Designing a minibinder against Winkia shikimate kinase

Target, shikimate kinase from Winkia: MRLVLLGLPAAGVSTVGECLAKAMKLSFWDTEAHMAERGGSAILLNDGEEAYRKVELEECLKGLNSGCAVVGLPSAGPTYAAVAELLGKSPVVLLNARTHVLAVRNGLNAPRSIALGTPNATFAALKKRREEELRPLAAVEIDTSEATPEESAAAIIRELGL

Starting binder: DDDDDDDDDEEKAQEAYIILYAGLAMRSLLPTKVVQDIADKFFQKLKEKGLPSSLINLLKRLRENPGTNPSSVFKEIRELIKQ

Computed backbone of the complex, before any changes:
Amino acid sequence: MRLVLLGLPAAGVSTVGECLAKAMKLSFWDTEAHMAERGGSAILLNDGEEAYRKVELEECLKGLNSGCAVVGLPSAGPTYAAVAELLGKSPVVLLNARTHVLAVRNGLNAPRSIALGTPNATFAALKKRREEELRPLAAVEIDTSEATPEESAAAIIRELGL
Amino acid sequence: DDDDDDDDDEEKAQEAYIILYAGLAMRSLLPTKVVQDIADKFFQKLKEKGLPSSLINLLKRLRENPGTNPSSVFKEIRELIKQ
Repeated sequence: MRLVLLGLPAAGVSTVGECLAKAMKLSFWDTEAHMAERGGSAILLNDGEEAYRKVELEECLKGLNSGCAVVGLPSAGPTYAAVAELLGKSPVVLLNARTHVLAVRNGLNAPRSIALGTPNATFAALKKRREEELRPLAAVEIDTSEATPEESAAAIIRELGL
Repeated sequence: DDDDDDDDDEEKAQEAYIILYAGLAMRSLLPTKVVQDIADKFFQKLKEKGLPSSLINLLKRLRENPGTNPSSVFKEIRELIKQ
């Protein structure tokens, strides 16, 4: 059986996935790590978004066809039709965190102007929209806000009865 | 009368960074490392060159409508970074 981890950006897919695979002595495909090996942000900056998405789709499909027991996908994974089709064959875990936790993890630490709205308000609105799109895919949702990766992995095992 | 009249390029750069981050991270569902790398390069270029009018207008539209497609913003950012 293959277990798929999804998350909002910076929710902890790589770290929780690694801990989960170690705890269960299972193999782990970390799509983000594979994207980094393919060039990461350089693909997007040098070749554009279309090129980045083609590589991202390739790595998602490789992961889902790898035979790995735990597969971590990027947040955009379900937007690809080929990926969405394969997701129906596996339980999906959605990793999430409170808005300010995700904002800090994503590096939103630049100074704010009093004259501007807070980045948390804009970020929260977009986060809510993404949650509405991702939650229907998930068998369980895990809040990683105040949990270690080990605690989140244990919660996955408990919630899925593994 | 609006932000255009003020000599507050640092505040405009901060707003652009916040909107870029929110737009790229959530709108495009990009990984944290990718967003951080782009934001670092964009912020450095803004400190060197300032913020072009076309990008300011695009960022205002993004702030007012969070559902806007971020591809146009990324294209403008790519062009800025290449300068």

All structures and binding outcomes here were predicted by computer rather than measured.

1. The first design gave the binder glycine in place of Ala25, phenylalanine in place of Asp37 and tyrosine in place of Arg63. It scored far below the starting design, which remained the incumbent. Asp37 had hydrogen-bonded to target Ser41, which phenylalanine's side chain cannot do, and glycine tends to loosen a helix. No reliable binding arrangement emerged, so the cause stayed uncertain.

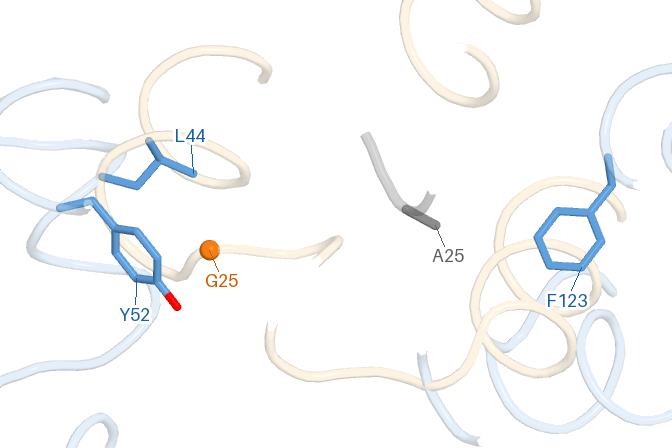
Glycine in place of Ala25, overlaid on the earlier pose near target Leu44, Tyr52 and Phe123, with the old side chain gray, the new orange and target residues blue. These views use one predicted model apiece and draw its polar contacts as dashes; the text follows the consensus of the predictions, so the two can differ.

2. Next came leucine in place of Glu15, histidine in place of Pro31, lysine in place of Gly67 and tyrosine in place of Arg78. Predicted affinity was much lower. Glu15 had rested against target Leu116, Pro31 against target Glu32, and Arg78 had hydrogen-bonded to the target's Leu45 backbone. The variant could not be placed with confidence, leaving the four mutations inseparable.

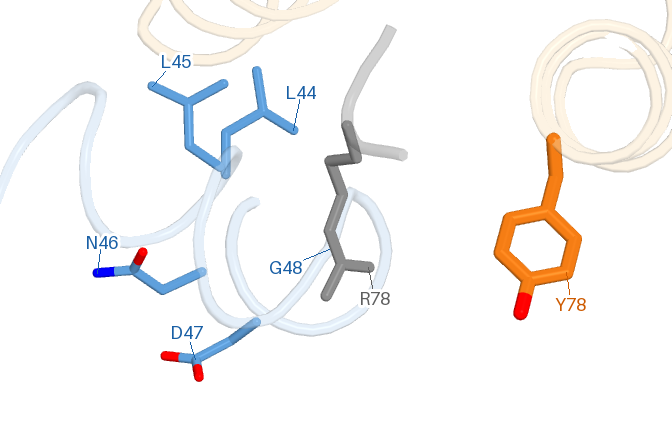
Tyrosine in place of Arg78, overlaid on the earlier pose beside target Leu44 to Gly48.

3. This design had aspartate in place of Pro31, lysine in place of Gln36, threonine in place of Ile81 and tyrosine in place of Lys82. It scored below the incumbent. Aspartate might have been repelled by target Glu32, and threonine offered less nonpolar surface to target Leu45, but no dependable complex was available to check either idea.

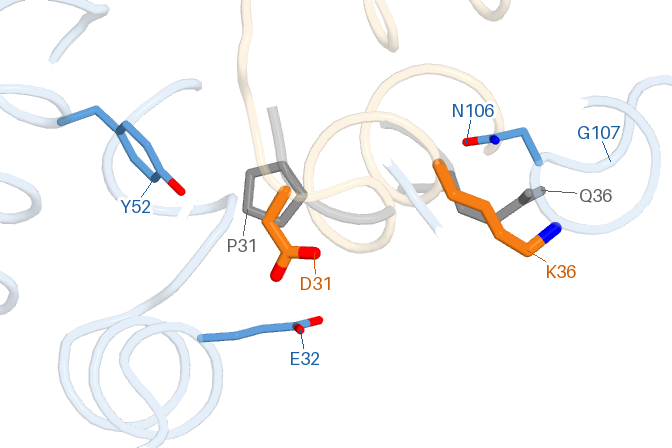
Aspartate in place of Pro31 and lysine in place of Gln36, with target Glu32, Tyr52, Asn106 and Gly107.

4. Leucine in place of Lys12, glutamate in place of Ile18 and isoleucine in place of Leu30 were predicted to improve binding, and this design became the incumbent. Ile18 had met target Pro119. In the repositioned binder, Glu18 also reached target Leu108 and Ala110, hydrogen-bonding to the latter's backbone. Ile30 kept the contacts with target Leu44 and Tyr52, while position 12 still made no lasting contact. Closer engagement of the target loop may have helped, though no mutation was tested alone.

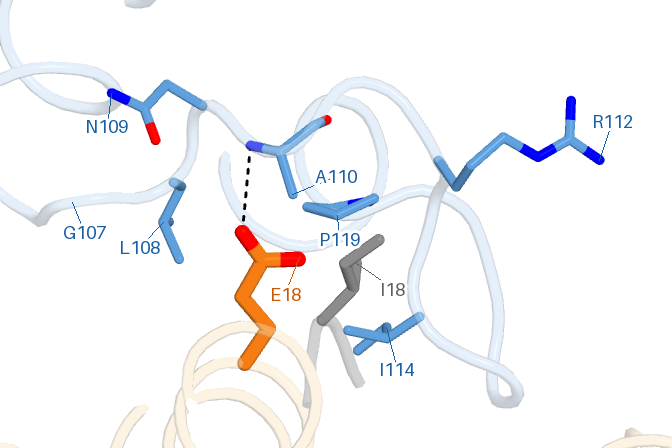
Glutamate in place of Ile18, with target Leu108, Ala110, Arg112 and Pro119.

5. With valine in place of Ala25, lysine in place of Arg63 and asparagine in place of Arg78, predicted affinity was lower. Val25 gained contact with target Pro9, and position 63 stayed marginal. Arg78 had hydrogen-bonded to the backbones of target Leu45 and Asn46, whereas the shorter asparagine reached only Leu45. That loss, and the disappearance of the binder's Glu18 hydrogen bond, may have outweighed the gain.

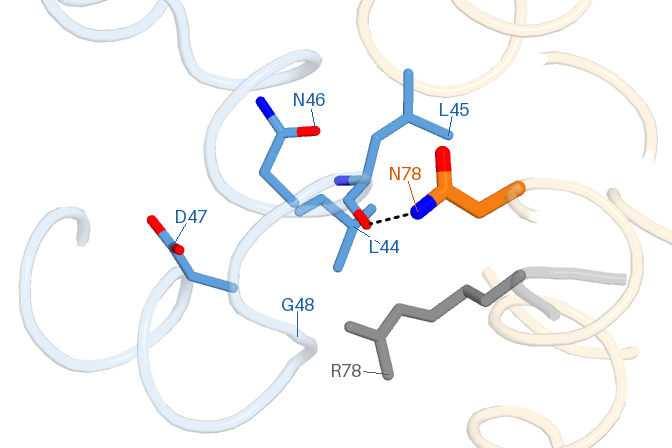
Asparagine in place of Arg78, with target Leu45, Asn46 and their neighbors.

6. Glutamate in place of Leu24, glycine in place of Arg78 and glutamine in place of Lys82 together scored below the incumbent. Position 24 lost only glancing contacts. Gly78, however, let go of the target, and Gln82 lacked lysine's hydrogen bond to the target's Asn46 backbone. The binder moved, perhaps because its fourth helix had lost these anchors.

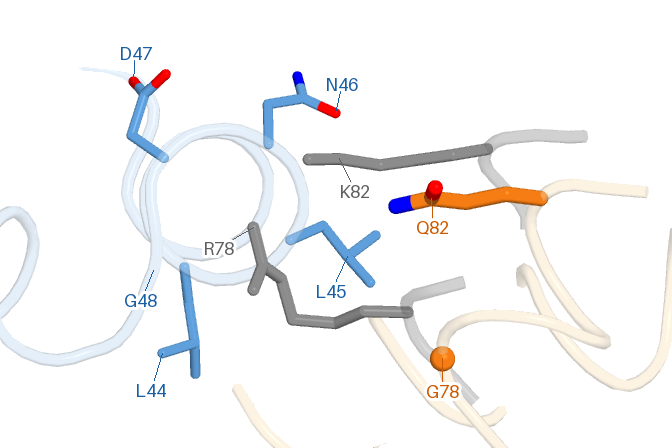
Glycine in place of Arg78 and glutamine in place of Lys82, beside target Leu44 to Gly48.

7. The mutations here were arginine in place of Glu18, aspartate in place of Ala22, methionine in place of Ile38 and glutamine in place of Arg78. They were predicted to impair binding. Arg18 traded glutamate's contacts for target Leu116, and its charge may have suited nearby target Arg112 poorly. Asp22 stayed out of contact, Met38 added target Ser41, and Gln78 bonded to the target backbone at Leu44 and Leu45 but lost Asn46.

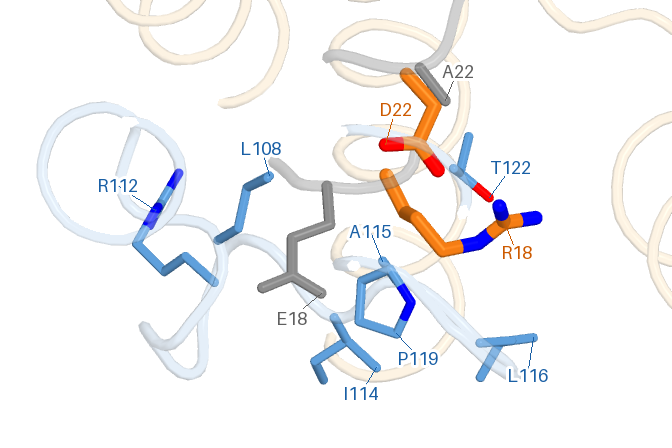
Arginine in place of Glu18 and aspartate in place of Ala22, with target Leu108, Arg112, Leu116 and Pro119.

8. Alanine in place of Arg27 was the only mutation in this design. It scored above the incumbent and replaced it. The arginine had made no persistent contact, but alanine nestled against target Leu126 and its backbone hydrogen-bonded to target Arg130. Removing a long, positive side chain probably allowed a closer approach to that positive target residue. Elsewhere, the binder's Glu15 gained a hydrogen bond to target Ser113 while its Glu18 lost the one to Ala110.

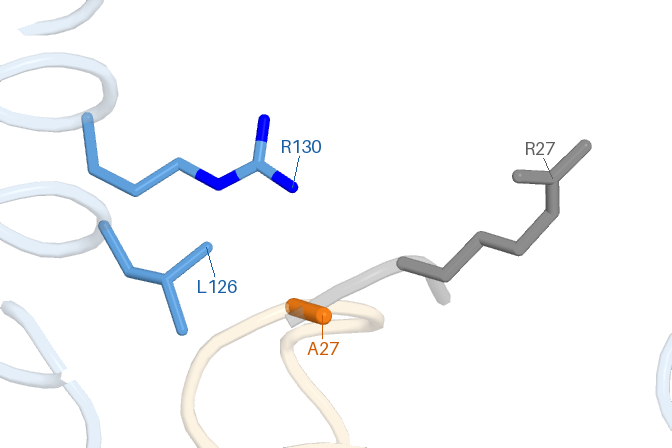
Alanine in place of Arg27, with target Leu126 and Arg130.

9. The next design carried leucine in place of Tyr21, leucine in place of Gly23, threonine in place of Asp37 and leucine in place of Ile38. Predicted affinity was higher, making it the incumbent. As the binder resettled, position 21 gave up target Asn106, Leu108 and Phe123, while Leu23 covered target Thr122, Phe123 and Leu126, which glycine had not engaged. Thr37 lost the hydrogen bond to target Ser41 but added contact with Leu45, and Leu38 stayed against target Leu44 and Leu45. Burying nonpolar surface at position 23 was a plausible, though unisolated, source of the gain.

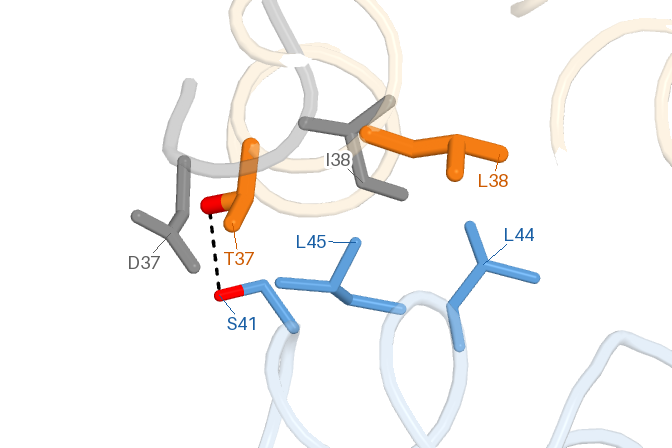
Leucine in place of Ile38 and threonine in place of Asp37, with target Ser41, Leu44 and Leu45 and the old binder overlaid on the new pose.

10. Leucine in place of Glu15, glutamate in place of Leu29 and glutamate in place of Leu62 scored far below the incumbent. Leu29 had sat among target Pro9, Ser75, Ala76 and Arg130, but glutamate only grazed Ser75 and Ala76, possibly because burying a charge there was costly. Leu15 lost the hydrogen bonds to the target backbone at Arg112 and Ser113 and moved to Thr118 and Pro119. Glu62 did gain a hydrogen bond to target Thr122.

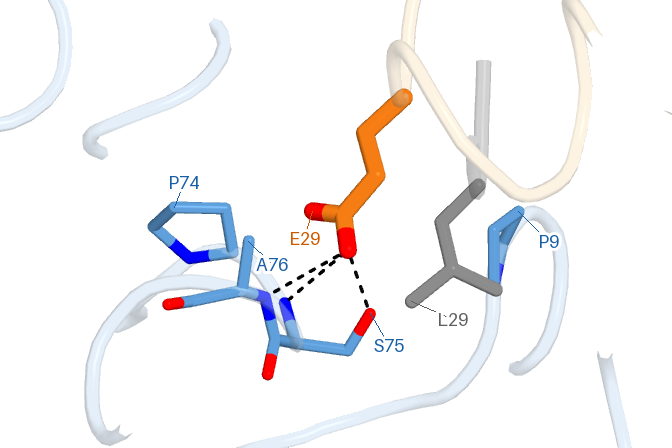
Glutamate in place of Leu29, with target Pro9, Pro74, Ser75 and Ala76 and the old binder overlaid on the new pose.

11. Alanine in place of Leu23, asparagine in place of Met26 and leucine in place of Ile81 were predicted to impair binding severely. Ala23 lost leucine's hold on target Thr122, Phe123 and Leu126. Met26 had spanned target Pro9, Phe123, Leu126 and Lys127, and of these the polar asparagine kept only Phe123 as the binder slid. Shrinking two central nonpolar side chains likely cost more than Leu81 gained against target Leu45.

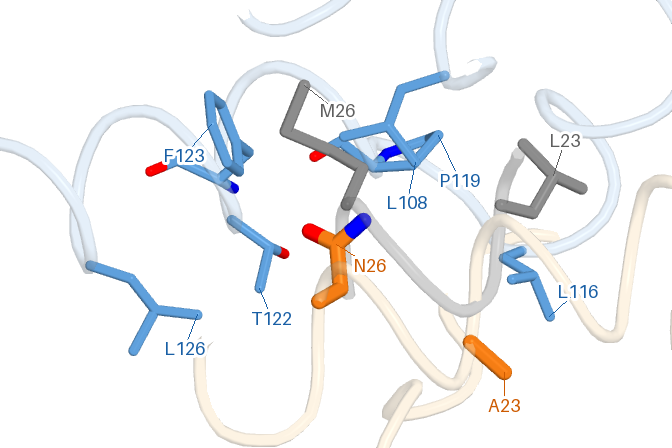
Asparagine in place of Met26 and alanine in place of Leu23, with target Pro119, Thr122, Phe123 and Leu126 and the old binder overlaid on the new pose.

12. Glycine in place of Ile30, phenylalanine in place of Val34 and asparagine in place of Arg63 gave a much lower predicted affinity. Ile30 and Val34 had shared target Leu44 and Tyr52, and both replacements left that patch, perhaps because one was too small and the other too bulky. Asn63 also lost arginine's hydrogen bond to the target's Leu116 backbone.

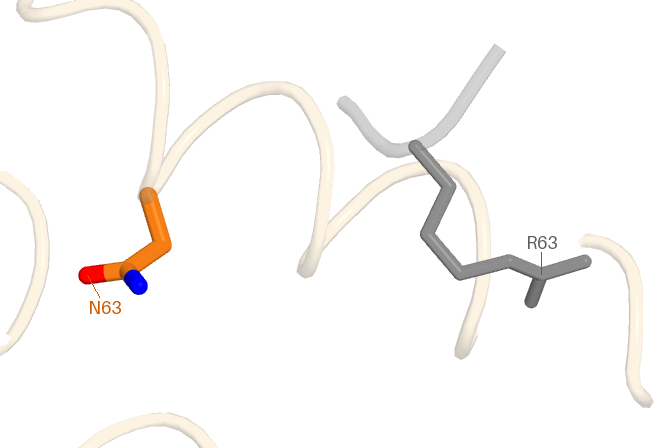
Asparagine in place of Arg63, with the old binder overlaid on the new pose and no target residue near enough to draw.

13. This design used histidine in place of Ile19, aspartate in place of Lys33, methionine in place of Leu55 and valine in place of Arg63. It scored far below the incumbent. Ile19 had lain against target Leu108, Leu116 and Pro119, and valine could not reproduce the side-chain hydrogen bonding of Arg63. Positions 33 and 55 had contributed little contact. With no trustworthy complex, the cause was unresolved.

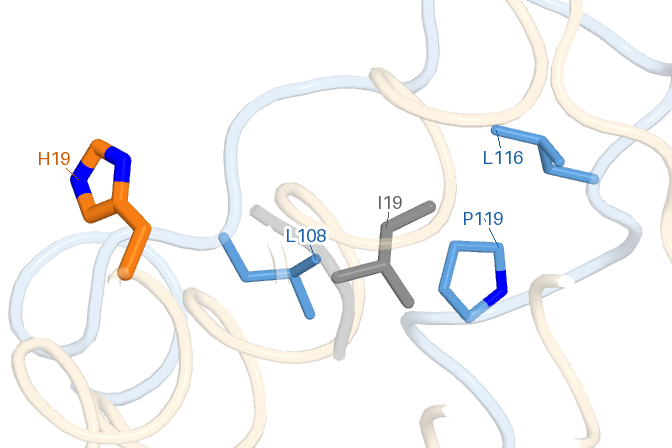
Histidine in place of Ile19, overlaid on the earlier pose with target Leu108, Leu116 and Pro119.

14. Histidine in place of Ile19 returned, with threonine in place of Ala25 and isoleucine in place of Ser54. The combination was predicted to improve binding and became the incumbent. His19 kept all three of isoleucine's partners, so histidine alone was unlikely to explain design 13. Thr25 firmed up a faint contact with target Pro9, while position 54 stayed off the interface. The binder's Ala22 and Ile56 gained target Phe123 and Leu116, respectively, suggesting a snugger overall fit.

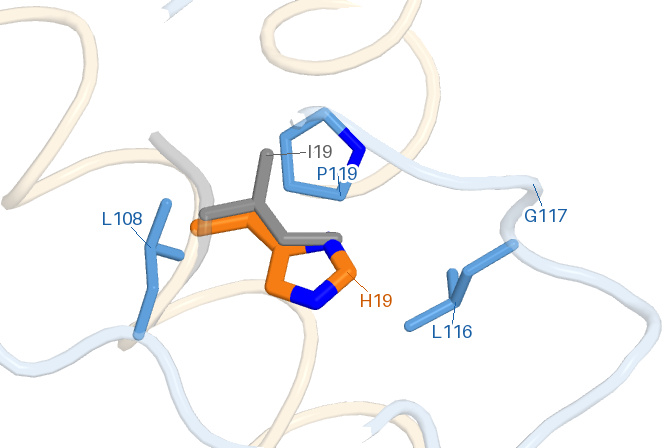
Histidine in place of Ile19, with target Leu108, Leu116, Gly117 and Pro119.

15. Glutamate in place of His19, aspartate in place of Ala27 and tyrosine in place of Arg63 scored far below the incumbent. No credible arrangement was found. The mutations put charges where the binder had met nonpolar target Leu108, Leu116 and Leu126, and removed the arginine bonded to the target's Leu116 backbone, any of which could have mattered.

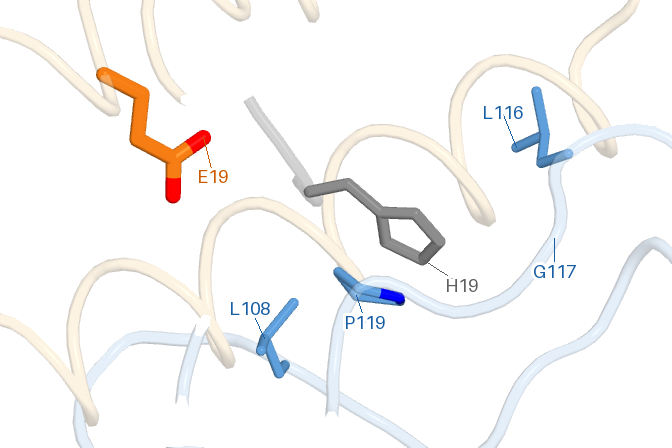
Glutamate in place of His19, overlaid on the earlier pose with target Leu108, Leu116, Gly117 and Pro119.

Design 14 was the best overall, carrying the mutations from designs 4, 8, 9 and 14. It scored far above the start, with a confidently predicted interface.

Final binder: DDDDDDDDDEELAQEAYEHLLALLTMASLIPTKVVQTLADKFFQKLKEKGLPSILINLLKRLRENPGTNPSSVFKEIRELIKQ

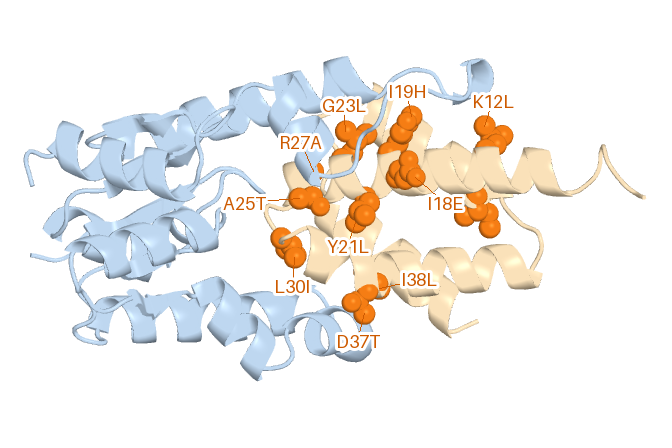
The final complex, with the target pale blue, the binder pale orange and side chains that differ from the start as orange spheres.

The predictions favored a nonpolar center: binder Leu23 and Met26 against target Phe123 and Leu126, Leu29 by target Pro9 and Ala76, and a small residue at 27, the only preference tested in isolation. Binder positions 30, 34 and 38 suited medium aliphatic side chains over target Leu44, Leu45 and Tyr52, while position 19 accepted isoleucine or histidine against target Leu108, Leu116 and Pro119.

Around this center, they favored long polar side chains. Binder Glu15 bonded to the target backbone at Arg112 and Ser113, and Glu18 formed a salt bridge with Arg112. Binder Arg63 and Arg78 reached the target backbone at Leu116 and at Leu44 to Asn46, respectively. Every design replacing either arginine scored lower, though always alongside other mutations. The predictions also argued against charges at binder positions 19, 27 and 29, shrinking 23, 26 or 30, and a bulky ring at 34.